Biochemist: The target is the ATP-dependent Clp protease adapter protein ClpS from Pelagibacterium.

Target sequence: MSDTSTKQRTQTKLKTARPKLHKVILINDDYTPREFVVKVLESVFRLAEPQAESIMMTAHQKGAAVIAVYTKEIAETKADEAIELSQQFGFPLMVTTEPEE

Starting antibody Fv, numbered sequentially along each chain: VH: EVQLVESGGGLVQPGGSLRLSCAASEFTFSSYPMSWVRQAPGKGLEWVSVIGLGDIAFYADSVKGRFTISRDSSKNTLYLQMNSLRAEDTAVYYCARSLPGRGLDYWGQGTLVTVSS VL: DIQMTQPPSPLFASVGDRVTITCRASQSVLNVLAWYQQKPGKAPKLLIYKGSTLESGVPSRFSGSGSETEFTLTISSLQPDDFATYYCQQLRGLHPTFGQGTKVEIK

Backbone model:
Amino acid sequence: MSDTSTKQRTQTKLKTARPKLHKVILINDDYTPREFVVKVLESVFRLAEPQAESIMMTAHQKGAAVIAVYTKEIAETKADEAIELSQQFGFPLMVTTEPEE
Amino acid sequence: EVQLVESGGGLVQPGGSLRLSCAASEFTFSSYPMSWVRQAPGKGLEWVSVIGLGDIAFYADSVKGRFTISRDSSKNTLYLQMNSLRAEDTAVYYCARSLPGRGLDYWGQGTLVTVSS
Amino acid sequence: DIQMTQPPSPLFASVGDRVTITCRASQSVLNVLAWYQQKPGKAPKLLIYKGSTLESGVPSRFSGSGSETEFTLTISSLQPDDFATYYCQQLRGLHPTFGQGTKVEIK
Repeated sequence: MSDTSTKQRTQTKLKTARPKLHKVILINDDYTPREFVVKVLESVFRLAEPQAESIMMTAHQKGAAVIAVYTKEIAETKADEAIELSQQFGFPLMVTTEPEE
Repeated sequence: EVQLVESGGGLVQPGGSLRLSCAASEFTFSSYPMSWVRQAPGKGLEWVSVIGLGDIAFYADSVKGRFTISRDSSKNTLYLQMNSLRAEDTAVYYCARSLPGRGLDYWGQGTLVTVSS
Repeated sequence: DIQMTQPPSPLFASVGDRVTITCRASQSVLNVLAWYQQKPGKAPKLLIYKGSTLESGVPSRFSGSGSETEFTLTISSLQPDDFATYYCQQLRGLHPTFGQGTKVEIK
């Protein structure tokens, strides 16, 4: 199995892997008002209004849209901020993260 | 117990300005959306504005562009800056705490704004 | 904006009556609807939220029902303290609009 290959490499595992970027993804829902979505994109992700509207419309039309790309920690923080803001206003906005290939 | 106390109401001429304040106690102000609701004499309730996390705010169409909601979390105080006042803005103004999907669970006593020549 | 309509005011009733107040939305608000009681010179008081859930400290003679576009506040046996104006509010839309109110007056 894979155990024999990893045993020889564990003694000096190199730390040269480049940082993995993560997408932050807006998931469409039928309940969150469009104006609210645009405001979240502008405030949390600091997007200009035309970009925010384009992303919101893409999510509406295709079910999901990429908001931005960050390092893992930043992407997760931004997604959590968007979700918390939505919950404070009582809306079910969904924002997720996944690795970029 | 949660307490909300409005102040800053009064008589003002059309085109004038006022700033309303709402002092909050007994809760962490920044943890809740805060709202302004008004009631013209003898009339029903009208939602005016809400402010929430990140100081994101929304306004009724009748006041958008003229009114600004804000807050100072260090002073536990909500504000409503009202500019370009009109006679139809005459009302008692309430501040209220919002709960997501639940409603306005605590209200202040209201402060009267009269816009008249 | 979602418009909320309450039937004409006033609604006349006597102590002990079963009182029903309706609220109609111009489009579905799911169950995201609150009811308030207001007495003259006082701030409104939250009674019911999410259409049917009783706020803490509210007497059990108050109940709420309905969903989507039609909601009802019921007072099972009207008490003297219940003569007041009642407002519905939807919280589904971006602008959480109120109905115009229904005043319950002594017959």

Structural biologist: Every structure and outcome here is computed, with each effect coming from a comparison of predicted interfaces rather than a measurement.

Biochemist: Does VH p.Ile51Asn, in CDR-H2, improve predicted binding over the starting design, our template?

Structural biologist: No, it makes predicted binding worse. Ile51 only grazes target Phe89, and asparagine has no consistent partner. VH Gly54 gains a backbone hydrogen bond to target Ser43, but VH Leu53 loses contact with target Glu84, so the polar replacement may shift the loop.

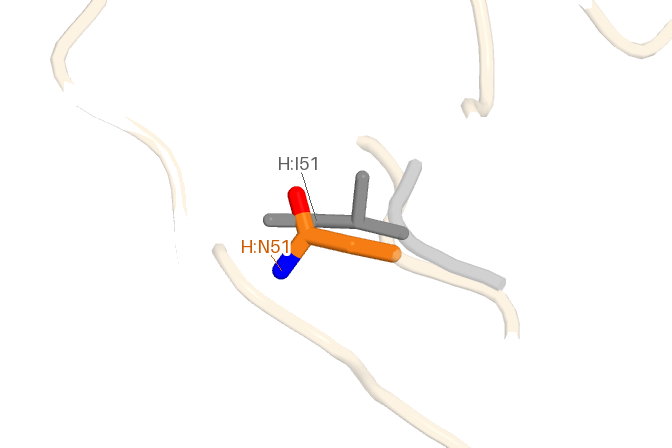
VH p.Ile51Asn, with the old side chain gray and the new one orange; target residues, blue in these close-ups, are too distant to appear here. Throughout, dashed lines are the polar contacts of just the one model drawn; the description keeps to bonds found in a majority of the models.

Biochemist: Describe the change in predicted affinity from VH p.Leu53Ile, in the same loop.

Structural biologist: Predicted affinity falls. Leucine lies against target Glu84 and Leu85. Isoleucine keeps the backbone hydrogen bond to target Gln88 but rests against that residue instead. Branching closer to the backbone probably costs it reach along the helix.

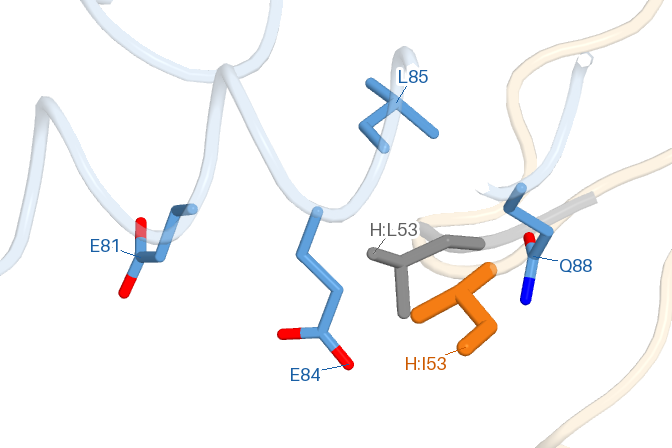
VH p.Leu53Ile with target Glu81, Glu84, Leu85 and Gln88.

Biochemist: Should the mutant with VH p.Pro33His, in CDR-H1, bind worse than the template?

Structural biologist: Yes, it is predicted to bind far worse. Proline sits against target Gln88, whereas the histidine mutant cannot be placed reliably on the target. The larger ring may not fit, though there are no dependable contacts to confirm that.

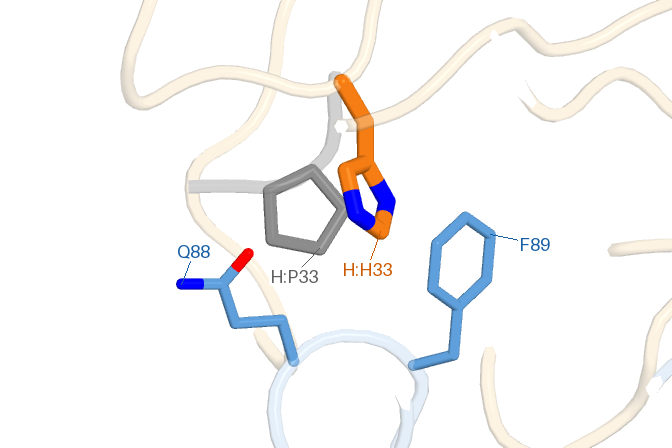
VH p.Pro33His with target Gln88 and Phe89.

Biochemist: Does VL p.Leu94His, in CDR-L3, improve predicted binding?

Structural biologist: No, predicted binding is much worse. Leucine nestles against target Pro33 and Glu35, and with histidine the binding arrangement becomes uncertain. I suspect a flat, polar ring is a poor replacement for that aliphatic surface.

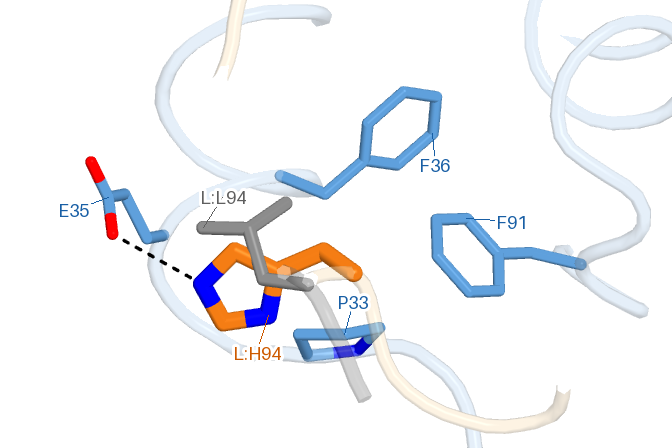
VL p.Leu94His with target Pro33, Glu35, Phe36 and Phe91.

Biochemist: What happens to predicted affinity with VH p.Phe58Leu, in CDR-H2, plus VL p.Leu94Met?

Structural biologist: It falls. In the template, VH Phe58 meets target Phe36, Lys39 and Phe89, while VL Leu94 covers target Pro33 and Glu35. The mutant has no trustworthy docked structure. Both replacements are hydrophobic, so shape may matter, but I cannot separate their effects.

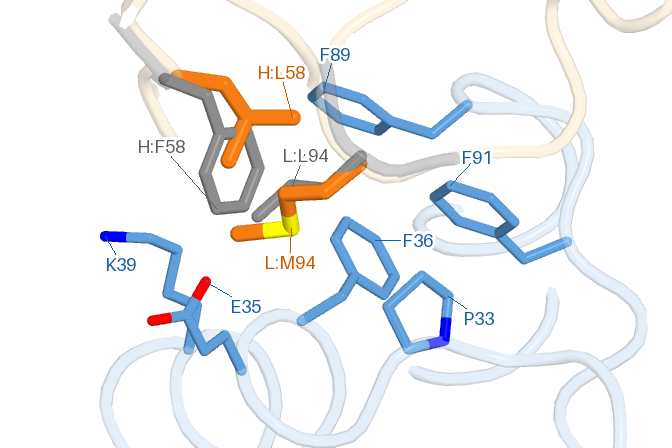
VL p.Leu94Met and VH p.Phe58Leu with target Pro33, Glu35, Phe36, Lys39, Phe89 and Phe91.

Biochemist: Would you expect VH p.Leu53Lys together with VH p.Gly101Gln, in CDR-H3, to bind worse than the template?

Structural biologist: No, it is predicted to bind better. Lys53 trades leucine's nonpolar contacts for a salt bridge with target Glu84, keeping the backbone bond to target Gln88. Gly101 only brushes target Gly90, but glutamine hydrogen-bonds to its backbone. VH Pro100 loses contact with target Gln87. Either new polar interaction could be responsible, and both substitutions enter the template.

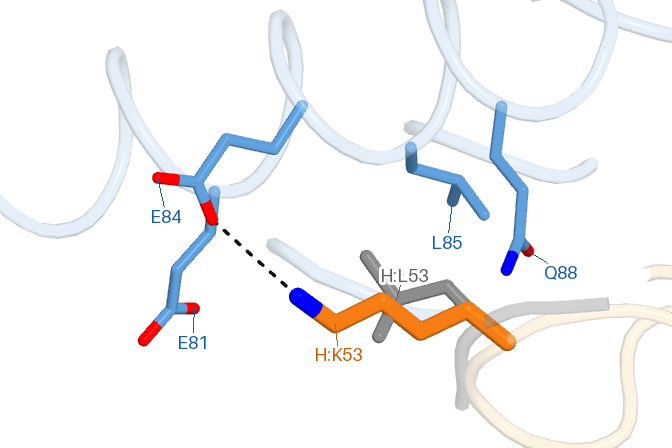
VH p.Leu53Lys with target Glu81, Glu84, Leu85 and Gln88.

Biochemist: Does combining VH p.Lys53His with VL p.Arg92Phe, in CDR-L3, improve predicted binding?

Structural biologist: No, it weakens predicted binding. His53 keeps the backbone bond to target Gln88 and touches target Leu85, but the salt bridge goes. Phe92 still lies against target Tyr31 but cannot donate arginine's hydrogen bond to that residue's backbone. Either loss could matter.

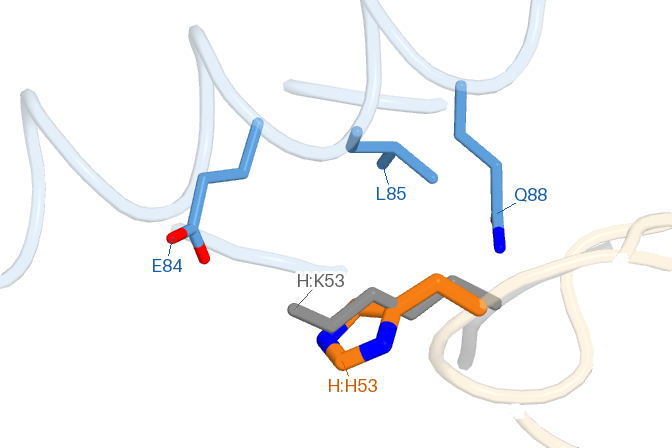
VH p.Lys53His with target Glu84, Leu85 and Gln88.

Biochemist: How does predicted affinity change with VH p.Gly54Leu, in CDR-H2?

Structural biologist: It rises sharply. Glycine has no steady contact with the target, while leucine reaches target Glu81. Even a charged residue has methylene groups to lean on, so leucine plausibly covers helix surface that was unused. This mutant becomes the template.

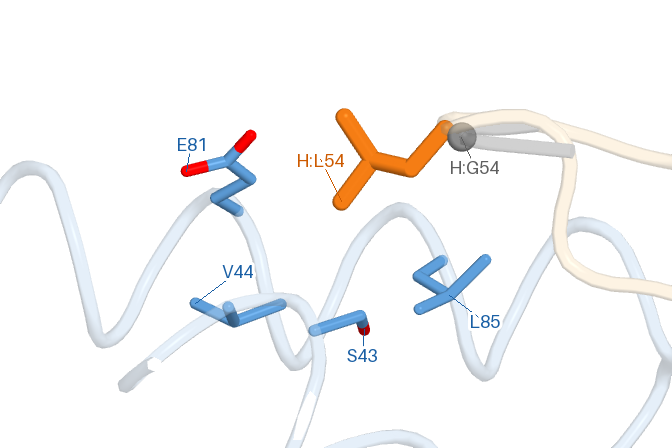
VH p.Gly54Leu with target Ser43, Val44, Glu81 and Leu85.

Biochemist: Should VH p.Pro33Thr bind worse than that template?

Structural biologist: No, the prediction is for better binding. Threonine keeps proline's contact with target Gln88 and adds target Phe89. The backbone hydrogen bond to Gln88 from VH Ser31 gives way to one from VH Tyr32, and VH Lys53 now leans against Gln88 too. A compact residue without proline's backbone constraint may let the loop settle better. Thr33 is carried forward.

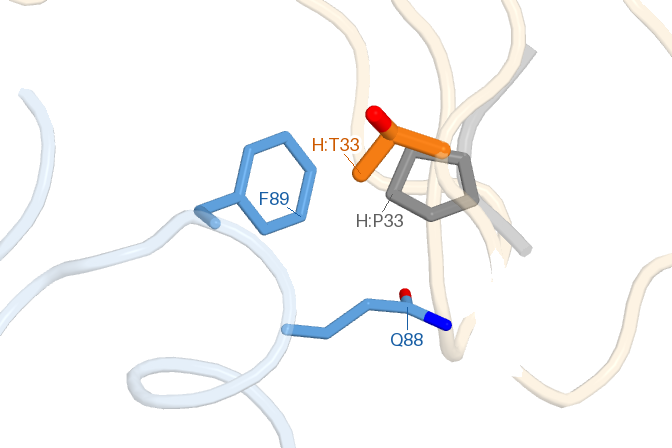
VH p.Pro33Thr with target Gln88 and Phe89.

Biochemist: Does VH p.Ile56Val, in CDR-H2, along with VL p.Leu94Phe improve predicted binding?

Structural biologist: No, predicted binding is worse. Ile56 spans target Lys39, Ser43, Leu85 and Phe89, and the shorter valine loses Ser43. Phe94 meets target Pro33, Glu35 and Phe36, just as leucine does in this template. VH Leu54 picks up target Val44, while VH Phe58 loses target Glu35. Either trimming position 56 or enlarging position 94 could be the cause.

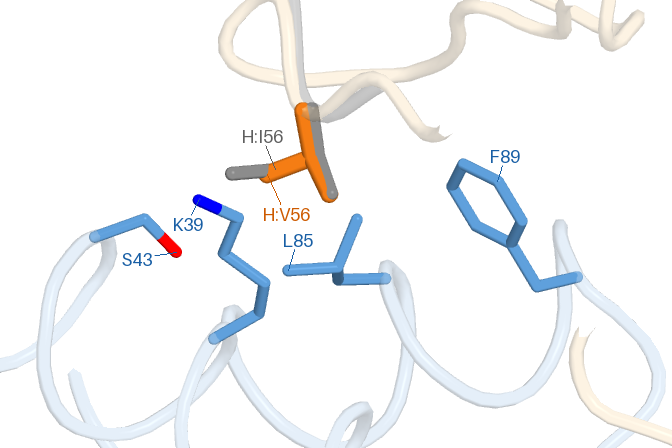
VH p.Ile56Val with target Lys39, Ser43, Leu85 and Phe89.

Biochemist: Describe the change in predicted affinity from VH p.Ser31Asn, in CDR-H1.

Structural biologist: Predicted affinity holds steady. Serine now only skims target Gln88, and so does asparagine. This side chain appears to contribute little, and the template keeps serine.

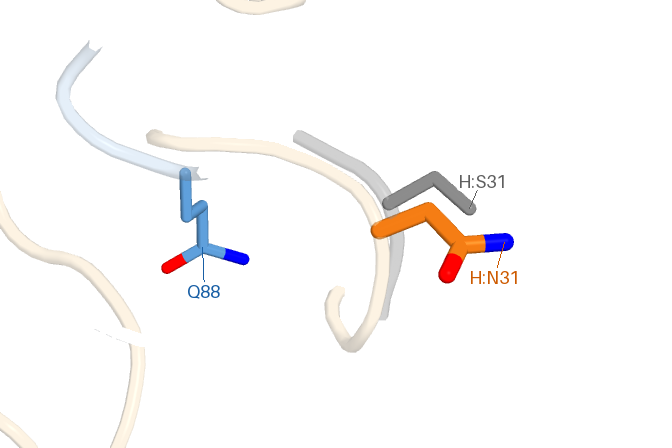
VH p.Ser31Asn with target Gln88.

Biochemist: Is VH p.Ile56Gly expected to bind worse than the template?

Structural biologist: Yes, far worse in the prediction. Glycine removes the side chain that bridges target Lys39 and Ser43 on one helix and Leu85 and Phe89 on another. No convincing complex emerges, which suggests that isoleucine is an anchor, although added loop flexibility could also contribute.

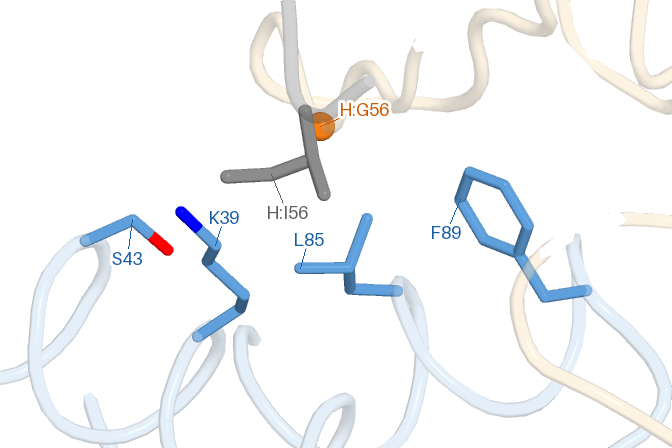
VH p.Ile56Gly with target Lys39, Ser43, Leu85 and Phe89.

Biochemist: Does VH p.Lys53Trp improve predicted binding?

Structural biologist: No, it makes predicted binding worse. In this template lysine lies along target Leu85 and Gln88, with its earlier salt bridge no longer evident. Tryptophan spreads over target Glu81, Glu84 and Leu85 and retains the backbone bond to Gln88, so the contacts alone don't explain the drop. A flexible, positive side chain may suit these acidic surroundings better.

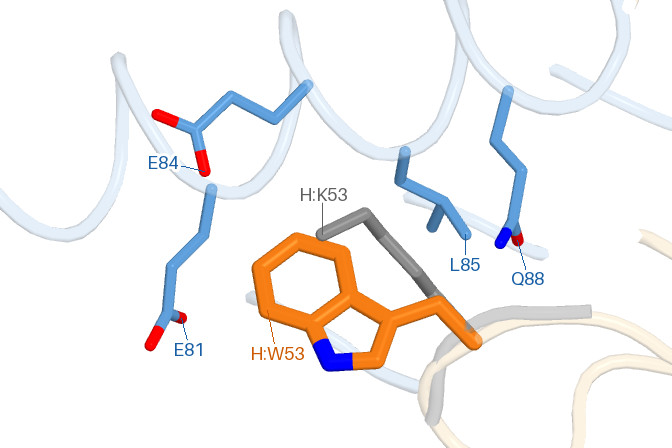
VH p.Lys53Trp with target Glu81, Glu84, Leu85 and Gln88.

Biochemist: What does VH p.Val50Pro, at the start of CDR-H2, do to predicted affinity?

Structural biologist: Predicted affinity falls. Valine presses against target Phe89, which proline hardly reaches. The backbone bond from VH Tyr32 to target Gln88 also disappears, as does the salt bridge from VH framework residue Lys64 to target Glu35. Losses so widely spread suggest that proline distorts the supporting strand.

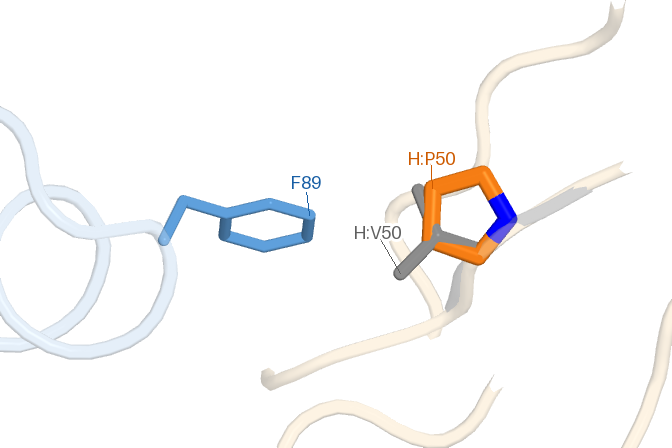
VH p.Val50Pro with target Phe89.

Biochemist: Should VH p.Thr33Ile bind worse than the template?

Structural biologist: Yes, it is predicted to bind worse. Both residues contact target Gln88 and Phe89, but VH Lys53 loses target Leu85 in the mutant. Taking proline, threonine, histidine and isoleucine together, I infer that this position has little room for extra bulk.

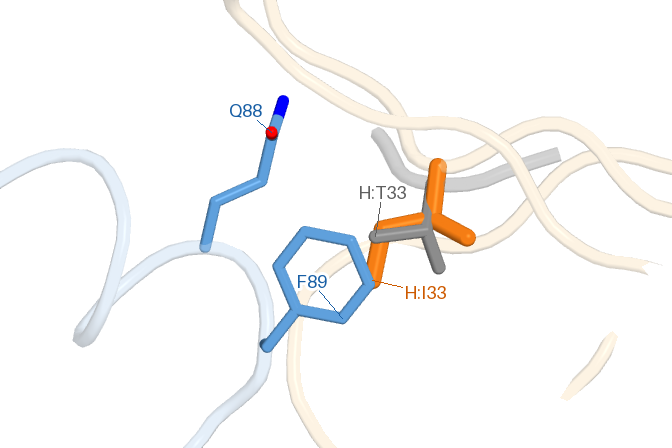
VH p.Thr33Ile with target Gln88 and Phe89.

Biochemist: Does VH p.Tyr32Asp, in CDR-H1, paired with VH p.Phe58Leu improve predicted binding?

Structural biologist: No, predicted binding is far worse. Asp32 lacks tyrosine's backbone bond to target Gln88. Leu58 keeps target Lys39 and Phe89 but misses Glu35 and Phe36, which the aromatic ring reaches. VH Ser30 also loses its backbone bond to Gln88, VH Thr33 loses Phe89, and VH Lys53 loses target Leu85. The interface seems to loosen broadly, and neither substitution can be singled out.

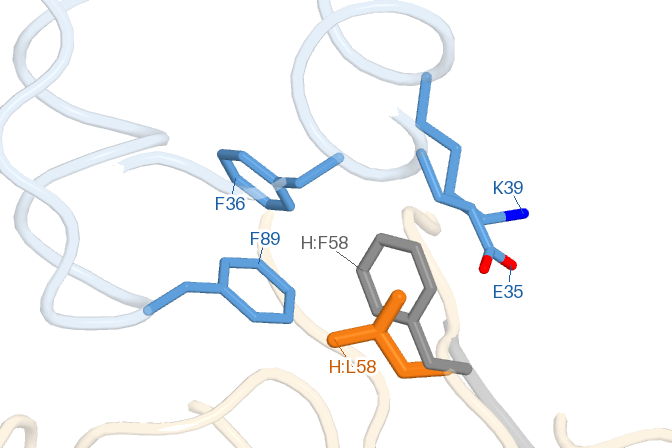
VH p.Phe58Leu with target Glu35, Phe36, Lys39 and Phe89.

Biochemist: Describe the change in predicted affinity from VH p.Tyr32Phe.

Structural biologist: Predicted affinity is about the same. Phenylalanine only just reaches target Gln88, and the backbone hydrogen bond is gone, so neither that bond nor the tyrosine hydroxyl looks essential. The template keeps tyrosine.

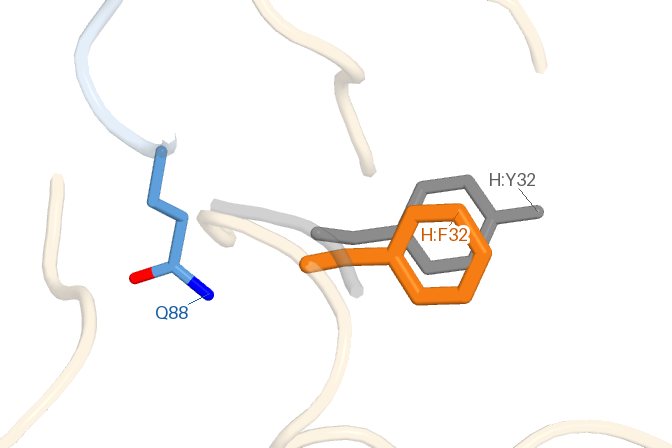
VH p.Tyr32Phe with target Gln88.

Biochemist: Would VL p.Arg92Tyr be expected to bind worse than the template?

Structural biologist: Yes, predicted binding is worse. Arginine lies against target Tyr31 and hydrogen-bonds to the backbone of target Asp30 and Tyr31. Tyrosine preserves the packing but neither bond, as with the bond phenylalanine loses here. That points to the guanidinium group, a good donor for backbone carbonyls, as the valuable part.

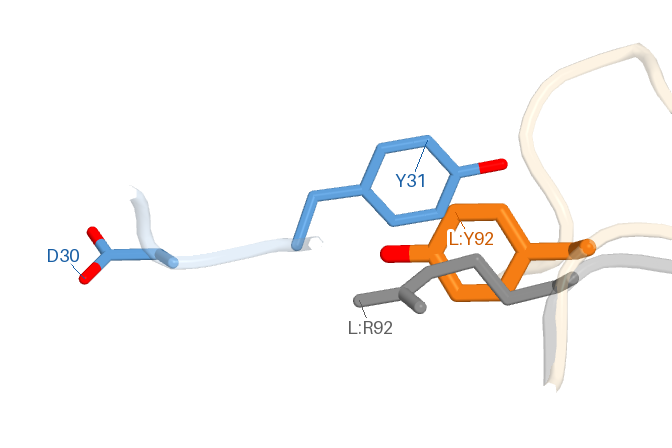
VL p.Arg92Tyr with target Asp30 and Tyr31.

Biochemist: Which design comes out best overall?

Structural biologist: The one carrying VH p.Pro33Thr, p.Leu53Lys, p.Gly54Leu and p.Gly101Gln, with VL unchanged. It is predicted to bind far better than the starting design, and its interface is modelled with confidence.

Its sequence is: VH: EVQLVESGGGLVQPGGSLRLSCAASEFTFSSYTMSWVRQAPGKGLEWVSVIGKLDIAFYADSVKGRFTISRDSSKNTLYLQMNSLRAEDTAVYYCARSLPQRGLDYWGQGTLVTVSS VL: DIQMTQPPSPLFASVGDRVTITCRASQSVLNVLAWYQQKPGKAPKLLIYKGSTLESGVPSRFSGSGSETEFTLTISSLQPDDFATYYCQQLRGLHPTFGQGTKVEIK

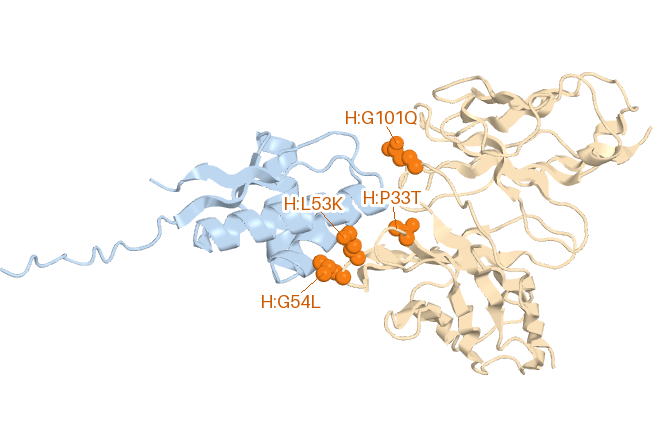
The final complex, with the target pale blue, the binder pale orange and the side chains that differ from the start as orange spheres.

Biochemist: So what does this target want from a binder?

Structural biologist: The predictions favor close-fitting contacts around target Gln88 and Phe89, with compact threonine at VH 33, valine at VH 50 and backbone hydrogen bonds to Gln88. VH Ile56 supplies hydrophobic bulk between the helices, and VH Phe58 spreads an aromatic ring toward target Phe36, though it is never varied alone.

Near target Glu81 and Glu84, they favor lysine at VH 53 and leucine at VH 54. Leu54 brings a large predicted gain, yet its Glu81 contact is not prominent in the final complex, so the reason remains uncertain. VH Gln101, whose benefit cannot be separated from that of Lys53, hydrogen-bonds to target Tyr31 and the Gly90 backbone. VL 92 favors arginine for the backbone of target Asp30 and Tyr31, and VL 94 favors leucine against target Pro33, Glu35 and Phe36.

Conservative changes at VH 31 and 32 appear tolerated. The predictions argue against bulk at VH 33, proline at VH 50, asparagine at VH 51, isoleucine or tryptophan at VH 53, glycine at VH 56, histidine at VL 94, and exchanging VL Arg92 for an aromatic ring.